Researcher: The target is Gp64 from Burkholderia: MSAITDRFEAVDKSGNKYNVVVRQDVIDTSTFAEQSSELGLKEFRLSNGEPLNRVSENVFRLVRSGIEITKV

The starting binder is an antibody Fv: VH: QVQLVQSGAEVKKPGASVKVSCKASGYTDTDYYMNWVRQAPRQGLEWMGMIDFENGRTRYAQKFKDRVTMTRDTSTSTVYMELSSLRSEDTAVYYCARQSIYIQDTNSFYWGQGTLVTVSS VL: DIVMTQTPLSLSVTPGQPASISCRSSESVLYRNEYSLLYWYLHKPGQPPQLLIYLASYRASGVPDRFSGSGSGTDFTLKISRVEAEDVGVYYCMQSLRTPYTFGGGTKVEIK

Predicted complex (target, then binder):
């Protein structure tokens, strides 16, 4: 299962605004063992569900259009 | 830009231990796993284990779990891999490889320069 | 463990000609029915492995568009549309769905 763990706003170079969500896999810690733990992978998406490619710490690229957006 | 710099080559005798360091530079978050992968002469790549840099939790390949220890030092952005009870078969180049916790990342894996460890009697 | 089988073991390619490398996993490497956790590397002696393709089909930062990846689940292909001298080395596929991470046996690419 994944859950939204963060939200933030980003802008492209034309000033258009985007709402970004961070999703992370939820790991049931009651069964967690140090050597057998599941990875808690994260992903960035627009609020409309479109995946984002992380380019750098604060820069993302829309996977389909290639537009770059920067966290405000 | 993240850069990984590993400690220098080592020559060890059978039965000794080796500790290889991997220092990350560049300002990044702590949301990554550091993997260790080795390559023996004329062989393929072999995953040894990983450490979650944020919390220090480790996962080791079964082949190495009794001999390998991975640790990290958050103040210096450095991870360590220690391999004990060395044998000649452990002669290899050892790589650290930073894995982004983010599934879609243009730099999802980034590798250090490698450290040659030679085990000979 | 997920076994990664890579073919061919070697290729000898005339400069400017295409090359194709196959990678097959013993189990699906599909994560949440959405992402194939499959990676392609180029490894030149004396240098670290260089990431070429992540998630089966996305080019890593700085990788020329003559490299492309395709496939999903268990069957994956790396293509080089026009091989150049700088492309010489050993290519590896890797899966990261489950630990231990496992690599294909490698494909040596040479210019003839």
């Amino acid at each position: 299962m994944s859950a939204i763990t963060d939200r933030f706003e980003a802008v492209d170079k034309s000033g258009n605004k985007y709402n970004v969500v961070v999703r992370q896999d939820v790991i049931d810690t009651s069964t967690f063992a140090e050597q057998s733990s599941e990875l808690g992978l994260k992903e960035f998406r627009l609020s409309n569900g479109e995946p984002l490619n992380r380019v750098s710490e604060n820069v993302f690229r829309l996977v389909r259009s290639g537009i770059e957006i920067t966290k405000v | 830009q993240v850069q990984l710099v590993q400690s220098g080559a080592e020559v060890k005798k059978p039965g000794a231990s080796v500790k290889v360091s991997c220092k990350a530079s560049g300002y990044t978050d702590t949301d990554y796993y550091m993997n260790w992968v080795r390559q023996a002469p004329r062989q393929g790549l072999e995953w040894m284990g990983m450490i979650d840099f944020e919390n220090g939790r480790t996962r080791y390949a079964q082949k190495f779990k009794d001999r390998v220890t991975m640790t990290r030092d958050t103040s210096t952005s450095t991870v360590y891999m220690e391999l004990s009870s060395l044998r000649s078969e452990d002669t290899a180049v050892y790589y650290c490889a930073r894995q982004s916790i983010y599934i879609q990342d243009t730099n999802s894996f980034y590798w250090g320069q490698g450290t040659l460890v030679t085990v000979s009697s | 463990d997920i076994v990664m089988t890579q073919t061919p073991l070697s290729l000898s390619v005339t400069p400017g000609q295409p090359a194709s490398i196959s990678c097959r996993s013993s189990e699906s490497v599909l994560y949440r029915n959405e992402y194939s956790l499959l990676y392609w590397y180029l490894h030149k002696p004396g240098q670290p492995p260089q990431l070429l393709i992540y998630l089966a089909s996305y080019r890593a930062s700085g990788v020329p568009d003559r490299f492309s990846g395709s496939g999903s689940g268990t069957d994956f292909t790396l293509k080089i549309s026009r091989v150049e001298a700088e492309d010489v080395g050993v290519y590896y596929c890797m899966q990261s769905l489950r630990t231990p991470y496992t690599f294909g046996g490698g494909t040596k690419v040479e210019i003839k």

Where do they meet?

Modeller: The structures and outcomes here all come from computation, not experiment. Binder residues carry HC or LC for heavy or light chain, target residues have no prefix, and numbering is sequential along each chain. CDR-H3 makes backbone hydrogen bonds to K42 and R54, both in target strands. CDR-H1 forms salt bridges with the same two residues, while CDR-L1 meets D25, E43 and R45. Each round modifies the template, our best design so far.

Researcher: Tighter or looser binding after LC E34V and LC Y35M in CDR-L1?

Modeller: Looser, by prediction. Valine removes a like-charge pairing with E43 but reduces the R45 salt bridge to simple contact. Methionine loses tyrosine's hydrogen bonds to both, and the bridge from LC R32 to E43 goes too. This charged patch seems to prefer polar partners.

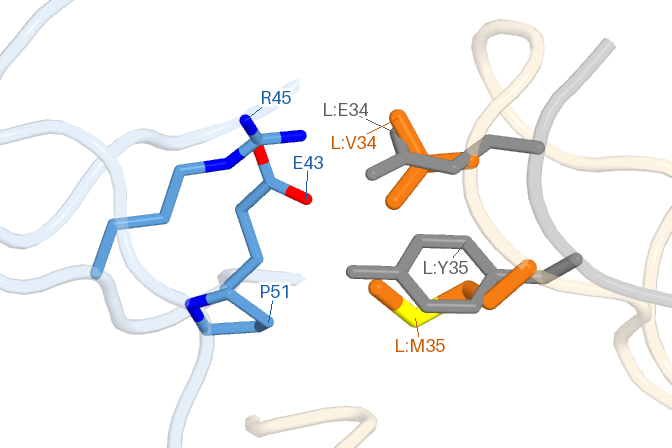
LC E34V and LC Y35M near target E43, R45 and P51, with old side chains gray, new ones orange and target residues blue. In every panel, a dashed line is a polar contact in that particular model; the description keeps to bonds found in a majority of the models.

Researcher: Does HC T106E, in CDR-H3, retain less affinity than the template?

Modeller: No, it is predicted to hold more, and becomes the template. Glutamate gives up threonine's side-chain hydrogen bond to the R54 backbone but keeps the main-chain bond and the V55 contact. Longer and negatively charged, it also forms a salt bridge with R61, which probably explains the gain.

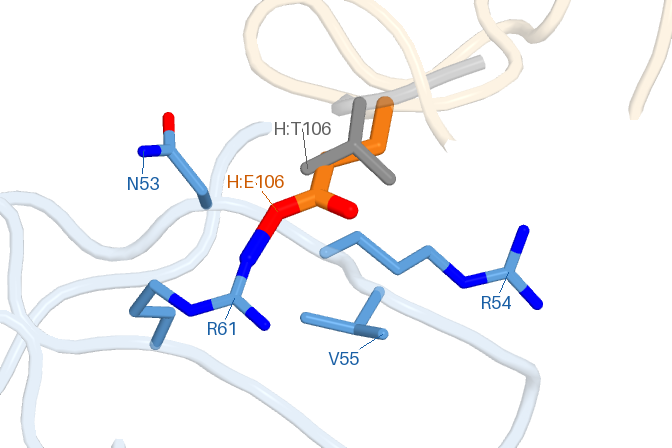
HC T106E with target N53, R54, V55 and R61.

Researcher: How would you rate HC I101E with HC Q104F, in the same loop?

Modeller: Very harmful to modelled binding. Glutamate bridges to K42 but loses isoleucine's fit against G40 and L41. Phenylalanine adds contacts with N53 and V63, while LC Y35 loses its E43 hydrogen bond. Partly burying a charge may be costly, though either substitution could be responsible.

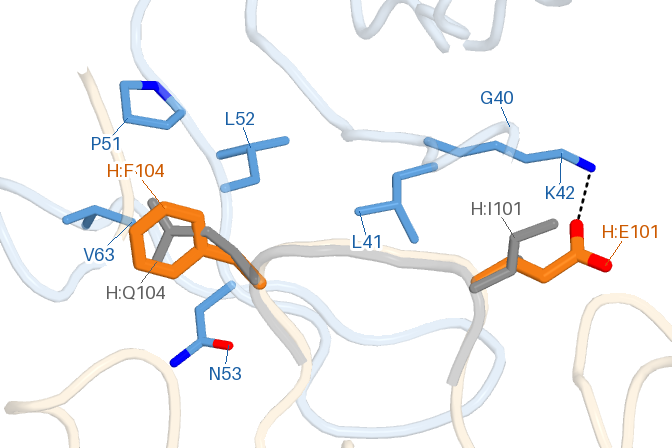
HC I101E and HC Q104F with target G40, L41, K42, N53 and V63.

Researcher: Tighter or looser with HC R59K in CDR-H2 and LC Y101H in CDR-L3?

Modeller: Predicted to be tighter, so both enter the template. Arginine's hydrogen bond to the E38 backbone gives way to a lysine salt bridge with that residue. Histidine loses tyrosine's faint touch on L39 and finds no lasting partner. The charge pair may help, but the two effects cannot be separated.

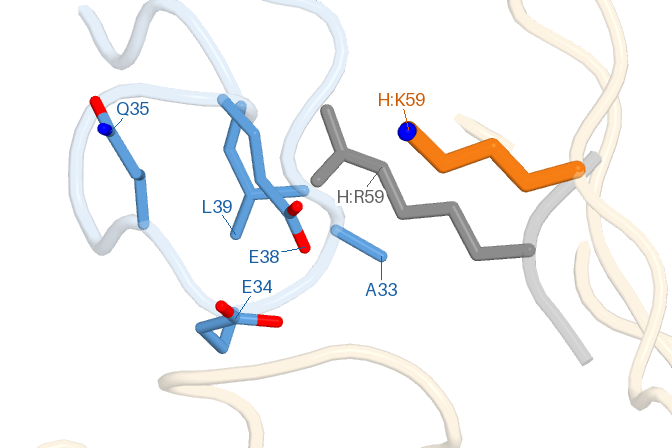
HC R59K with target Q35, E38 and L39.

Researcher: Does HC D31L, in CDR-H1, retain less affinity?

Modeller: Yes, far less is predicted. Aspartate pairs with the positive charge of K42, whereas leucine only grazes it. Nearby, HC T28 loses its hydrogen bonds to E57 and HC Y27 leaves S56. That suggests the salt bridge also helps position the loop.

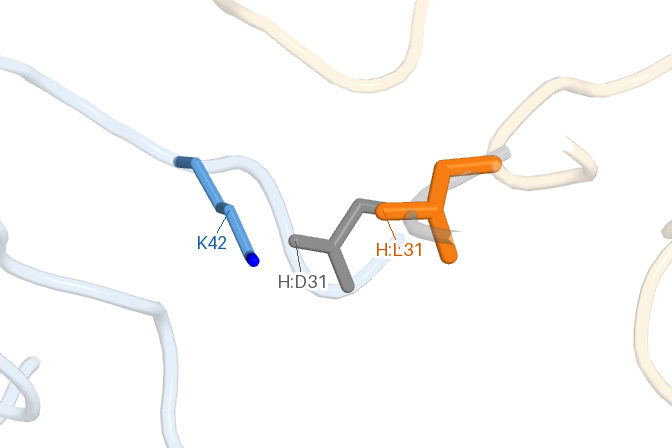
HC D31L beside target K42.

Researcher: Rate HC Y102S with HC D105H, both in CDR-H3.

Modeller: Very harmful, the predictions say. Tyrosine lies against K42, F44 and R54, but little serine reaches only F44. Histidine loses aspartate's salt bridge to R54 and makes no stable contact. Together they strip side-chain support from R54, a plausible cause.

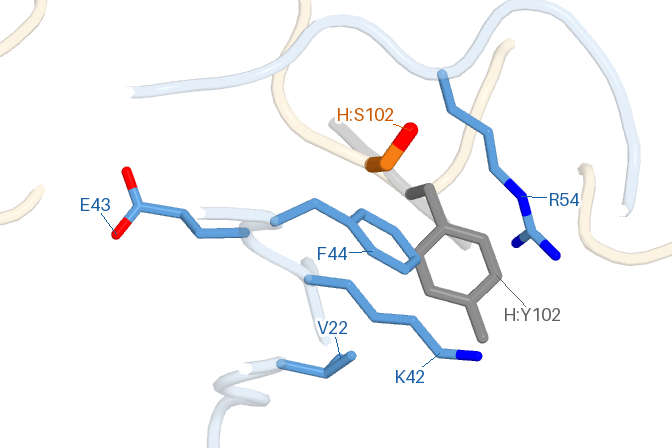
HC Y102S with target K42, F44 and R54.

Researcher: Tighter or looser after HC Y27K in CDR-H1, together with HC Q104Y?

Modeller: Much looser, as modelled. The ring of HC Y27 rests on S56 and E57, while lysine scarcely reaches E57, and the neighbouring hydrogen bonds to E57 disappear. The new tyrosine adds P51 and V63 to the N53 contact. Loosening CDR-H1 may outweigh that, or the added ring may itself fit poorly.

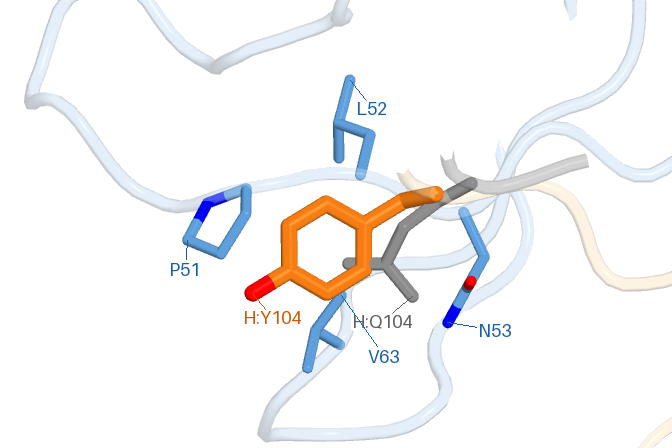
HC Q104Y with target P51, N53 and V63.

Researcher: Does LC R98G, in CDR-L3, leave less affinity?

Modeller: Yes, predicted affinity falls. Neither residue touches the target consistently, so the contacts do not explain it. Glycine might make the loop too flexible, but that is conjecture.

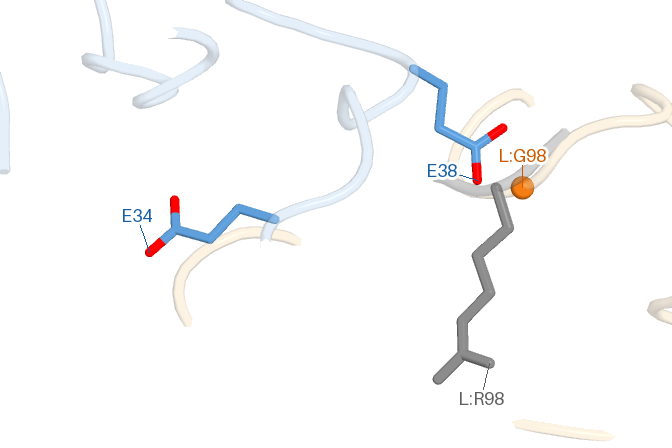
LC R98G with target E34 and E38.

Researcher: How do HC I101L and HC Q104L rate?

Modeller: Beneficial to predicted binding, and both join the template. HC L101 keeps the backbone bond to K42 but sheds isoleucine's side-chain contacts. HC L104 keeps glutamine's N53 contact and R54 backbone bond, and also reaches L52. Meanwhile HC Y102 gains contact with E43, and the HC D105 backbone bonds to N53. Leucine against leucine is a good hydrophobic match, though neither substitution earns the credit alone.

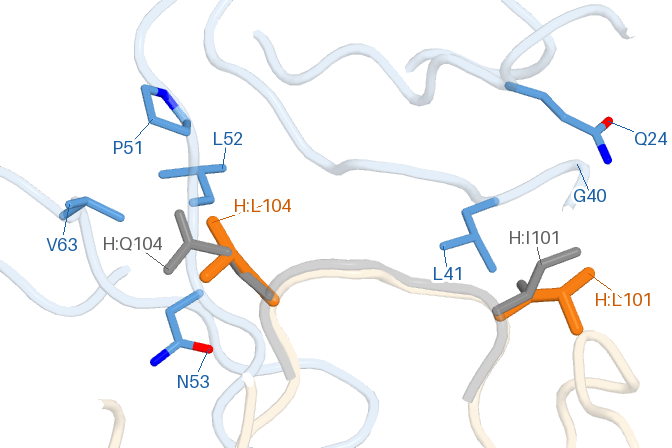
HC I101L and HC Q104L with target G40, L41, L52 and N53.

Researcher: Tighter or looser with HC Y102Q and HC E106S?

Modeller: Far looser, by prediction. Glutamine still meets F44 and R54 but misses K42 and E43. Serine adds hydrogen bonds around N53 and R54 but gives up V55 and the R61 salt bridge. Those bonds apparently cannot replace a broad ring and a charge pair.

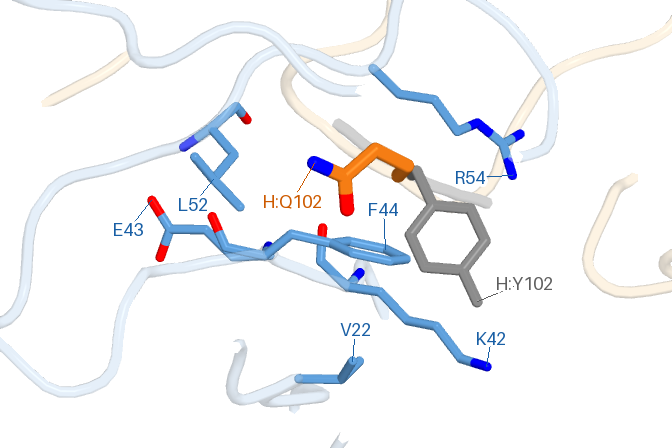
HC Y102Q with target K42, E43, F44 and R54.

Researcher: Does HC L101I with HC E106T retain less affinity?

Modeller: Yes, it is expected to retain less. Both restore starting residues. Isoleucine regains its fit against G40, L41 and K42, while threonine forfeits the R61 bridge, and CDR-H1 loses hydrogen bonds to E57. This agrees with the earlier gain from HC T106E alone.

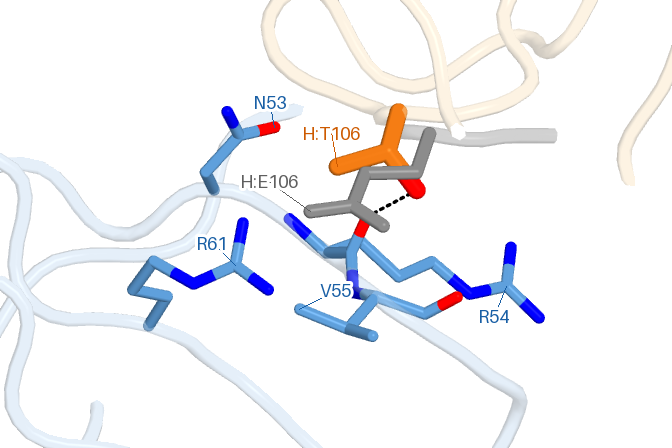
HC E106T with target N53, R54, V55 and R61.

Researcher: Rate HC D29E, in CDR-H1, with HC D105W.

Modeller: Very harmful to computed binding. Glutamate preserves its position's salt bridge to R54 but loses the backbone bond to E57. Tryptophan leans on R54 without pairing with its charge. The binder also shifts, and HC Y27 leaves S56 and E57. Lost charge and added bulk could both contribute.

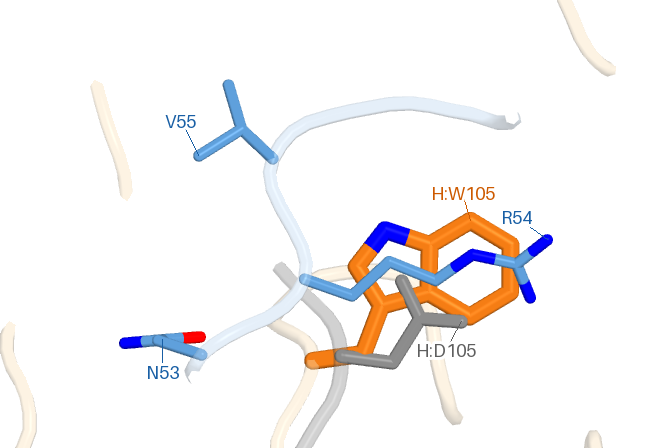
HC D105W with target N53, R54 and V55.

Researcher: Tighter or looser after HC Y102T alone?

Modeller: Looser, as modelled. Threonine keeps F44 and R54, even hydrogen bonding to the latter, but loses K42 and E43. Backbone bonds from CDR-H1 to E57 also go. Tyrosine's reach across this surface seems worth more than the new bond.

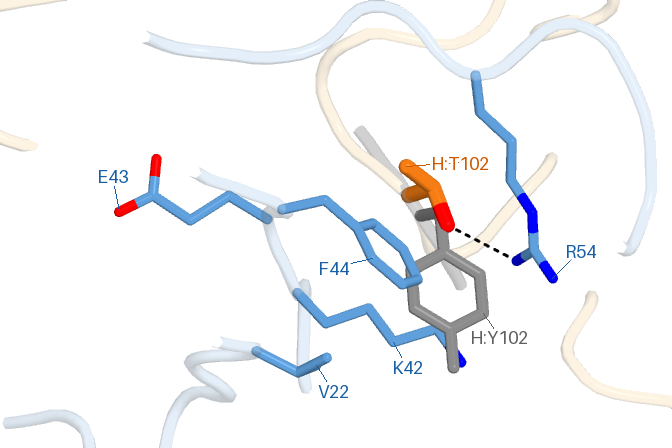
HC Y102T with target K42, E43, F44 and R54.

Researcher: Is there less affinity with HC Y27D and HC Y102W?

Modeller: Yes, less is predicted. Tryptophan keeps all of tyrosine's partners and adds V22. Aspartate, however, abandons the ring contacts with R54, S56 and E57 and puts a negative charge beside E57, where neighbouring hydrogen bonds vanish. Repulsion is a plausible cause, leaving tryptophan's own effect unknown.

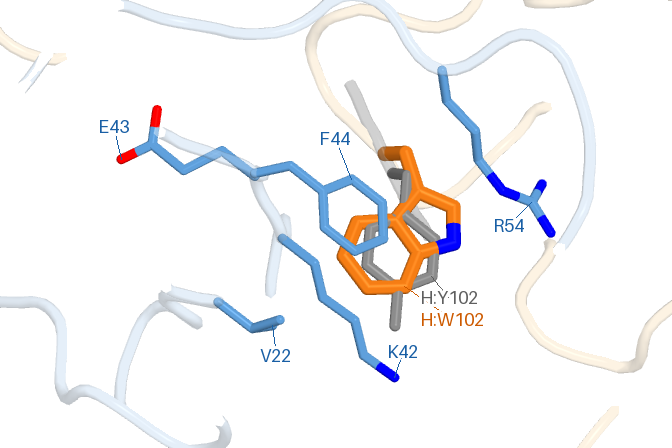
HC Y102W with target V22, K42, E43, F44 and R54.

Researcher: How would you rate HC E54D with HC K59R, both in CDR-H2?

Modeller: Most likely neutral for predicted binding, so the template stays. Neither acid at HC 54 has a lasting target contact. Lysine by now hydrogen bonds to S36 instead of pairing with E38, and arginine loses that contact, which therefore seems to contribute little.

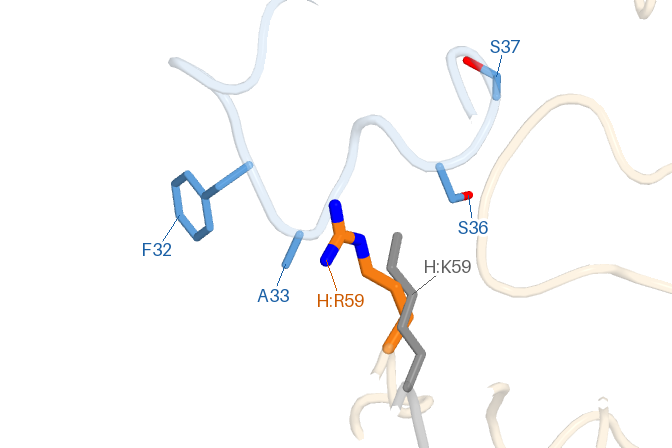
HC K59R with target F32, A33, S36 and S37.

Researcher: Which design is best overall?

Modeller: The one carrying HC R59K, HC I101L, HC Q104L, HC T106E and LC Y101H. It is predicted to bind far better than the start, with a confidently modelled interface: VH: QVQLVQSGAEVKKPGASVKVSCKASGYTDTDYYMNWVRQAPRQGLEWMGMIDFENGRTKYAQKFKDRVTMTRDTSTSTVYMELSSLRSEDTAVYYCARQSLYILDENSFYWGQGTLVTVSS VL: DIVMTQTPLSLSVTPGQPASISCRSSESVLYRNEYSLLYWYLHKPGQPPQLLIYLASYRASGVPDRFSGSGSGTDFTLKISRVEAEDVGVYYCMQSLRTPHTFGGGTKVEIK

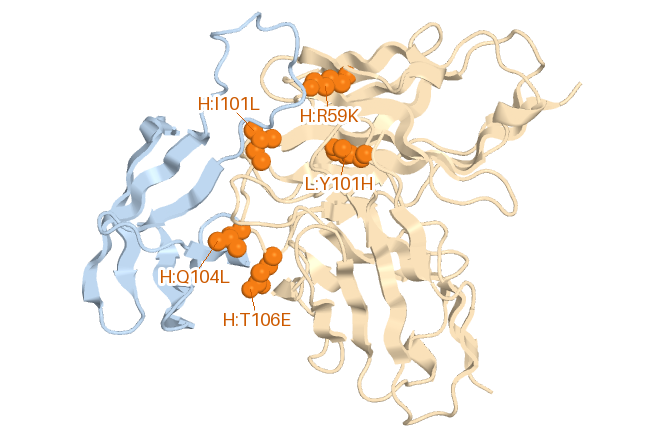
The final complex, with the target pale blue, the binder pale orange and side chains that differ from the start as orange spheres.

Researcher: What does this target want from a binder?

Modeller: The predictions favor a CDR-H3 whose backbone bonds to K42 and R54, supported by acids facing the target's basic residues. HC D31 pairs with K42, HC D29 and HC D105 with R54, and HC E106 with R61. Single substitutions give the clearest support to HC D31, HC E106 and the broad ring of HC Y102.

Paired substitutions suggest, less firmly, leucines at HC 101 and HC 104, tyrosine at HC 27 beside S56 and E57, and polar CDR-L1 residues facing E43 and R45.

The predictions disfavor removing those acids or shrinking HC Y102. Designs with a charge at HC 27 or HC 101, or an aromatic ring at HC 104 or HC 105, also fare worse, though always alongside another substitution. Extra contact seems a poor trade when it costs one of the central salt bridges or CDR-H1's hold on E57.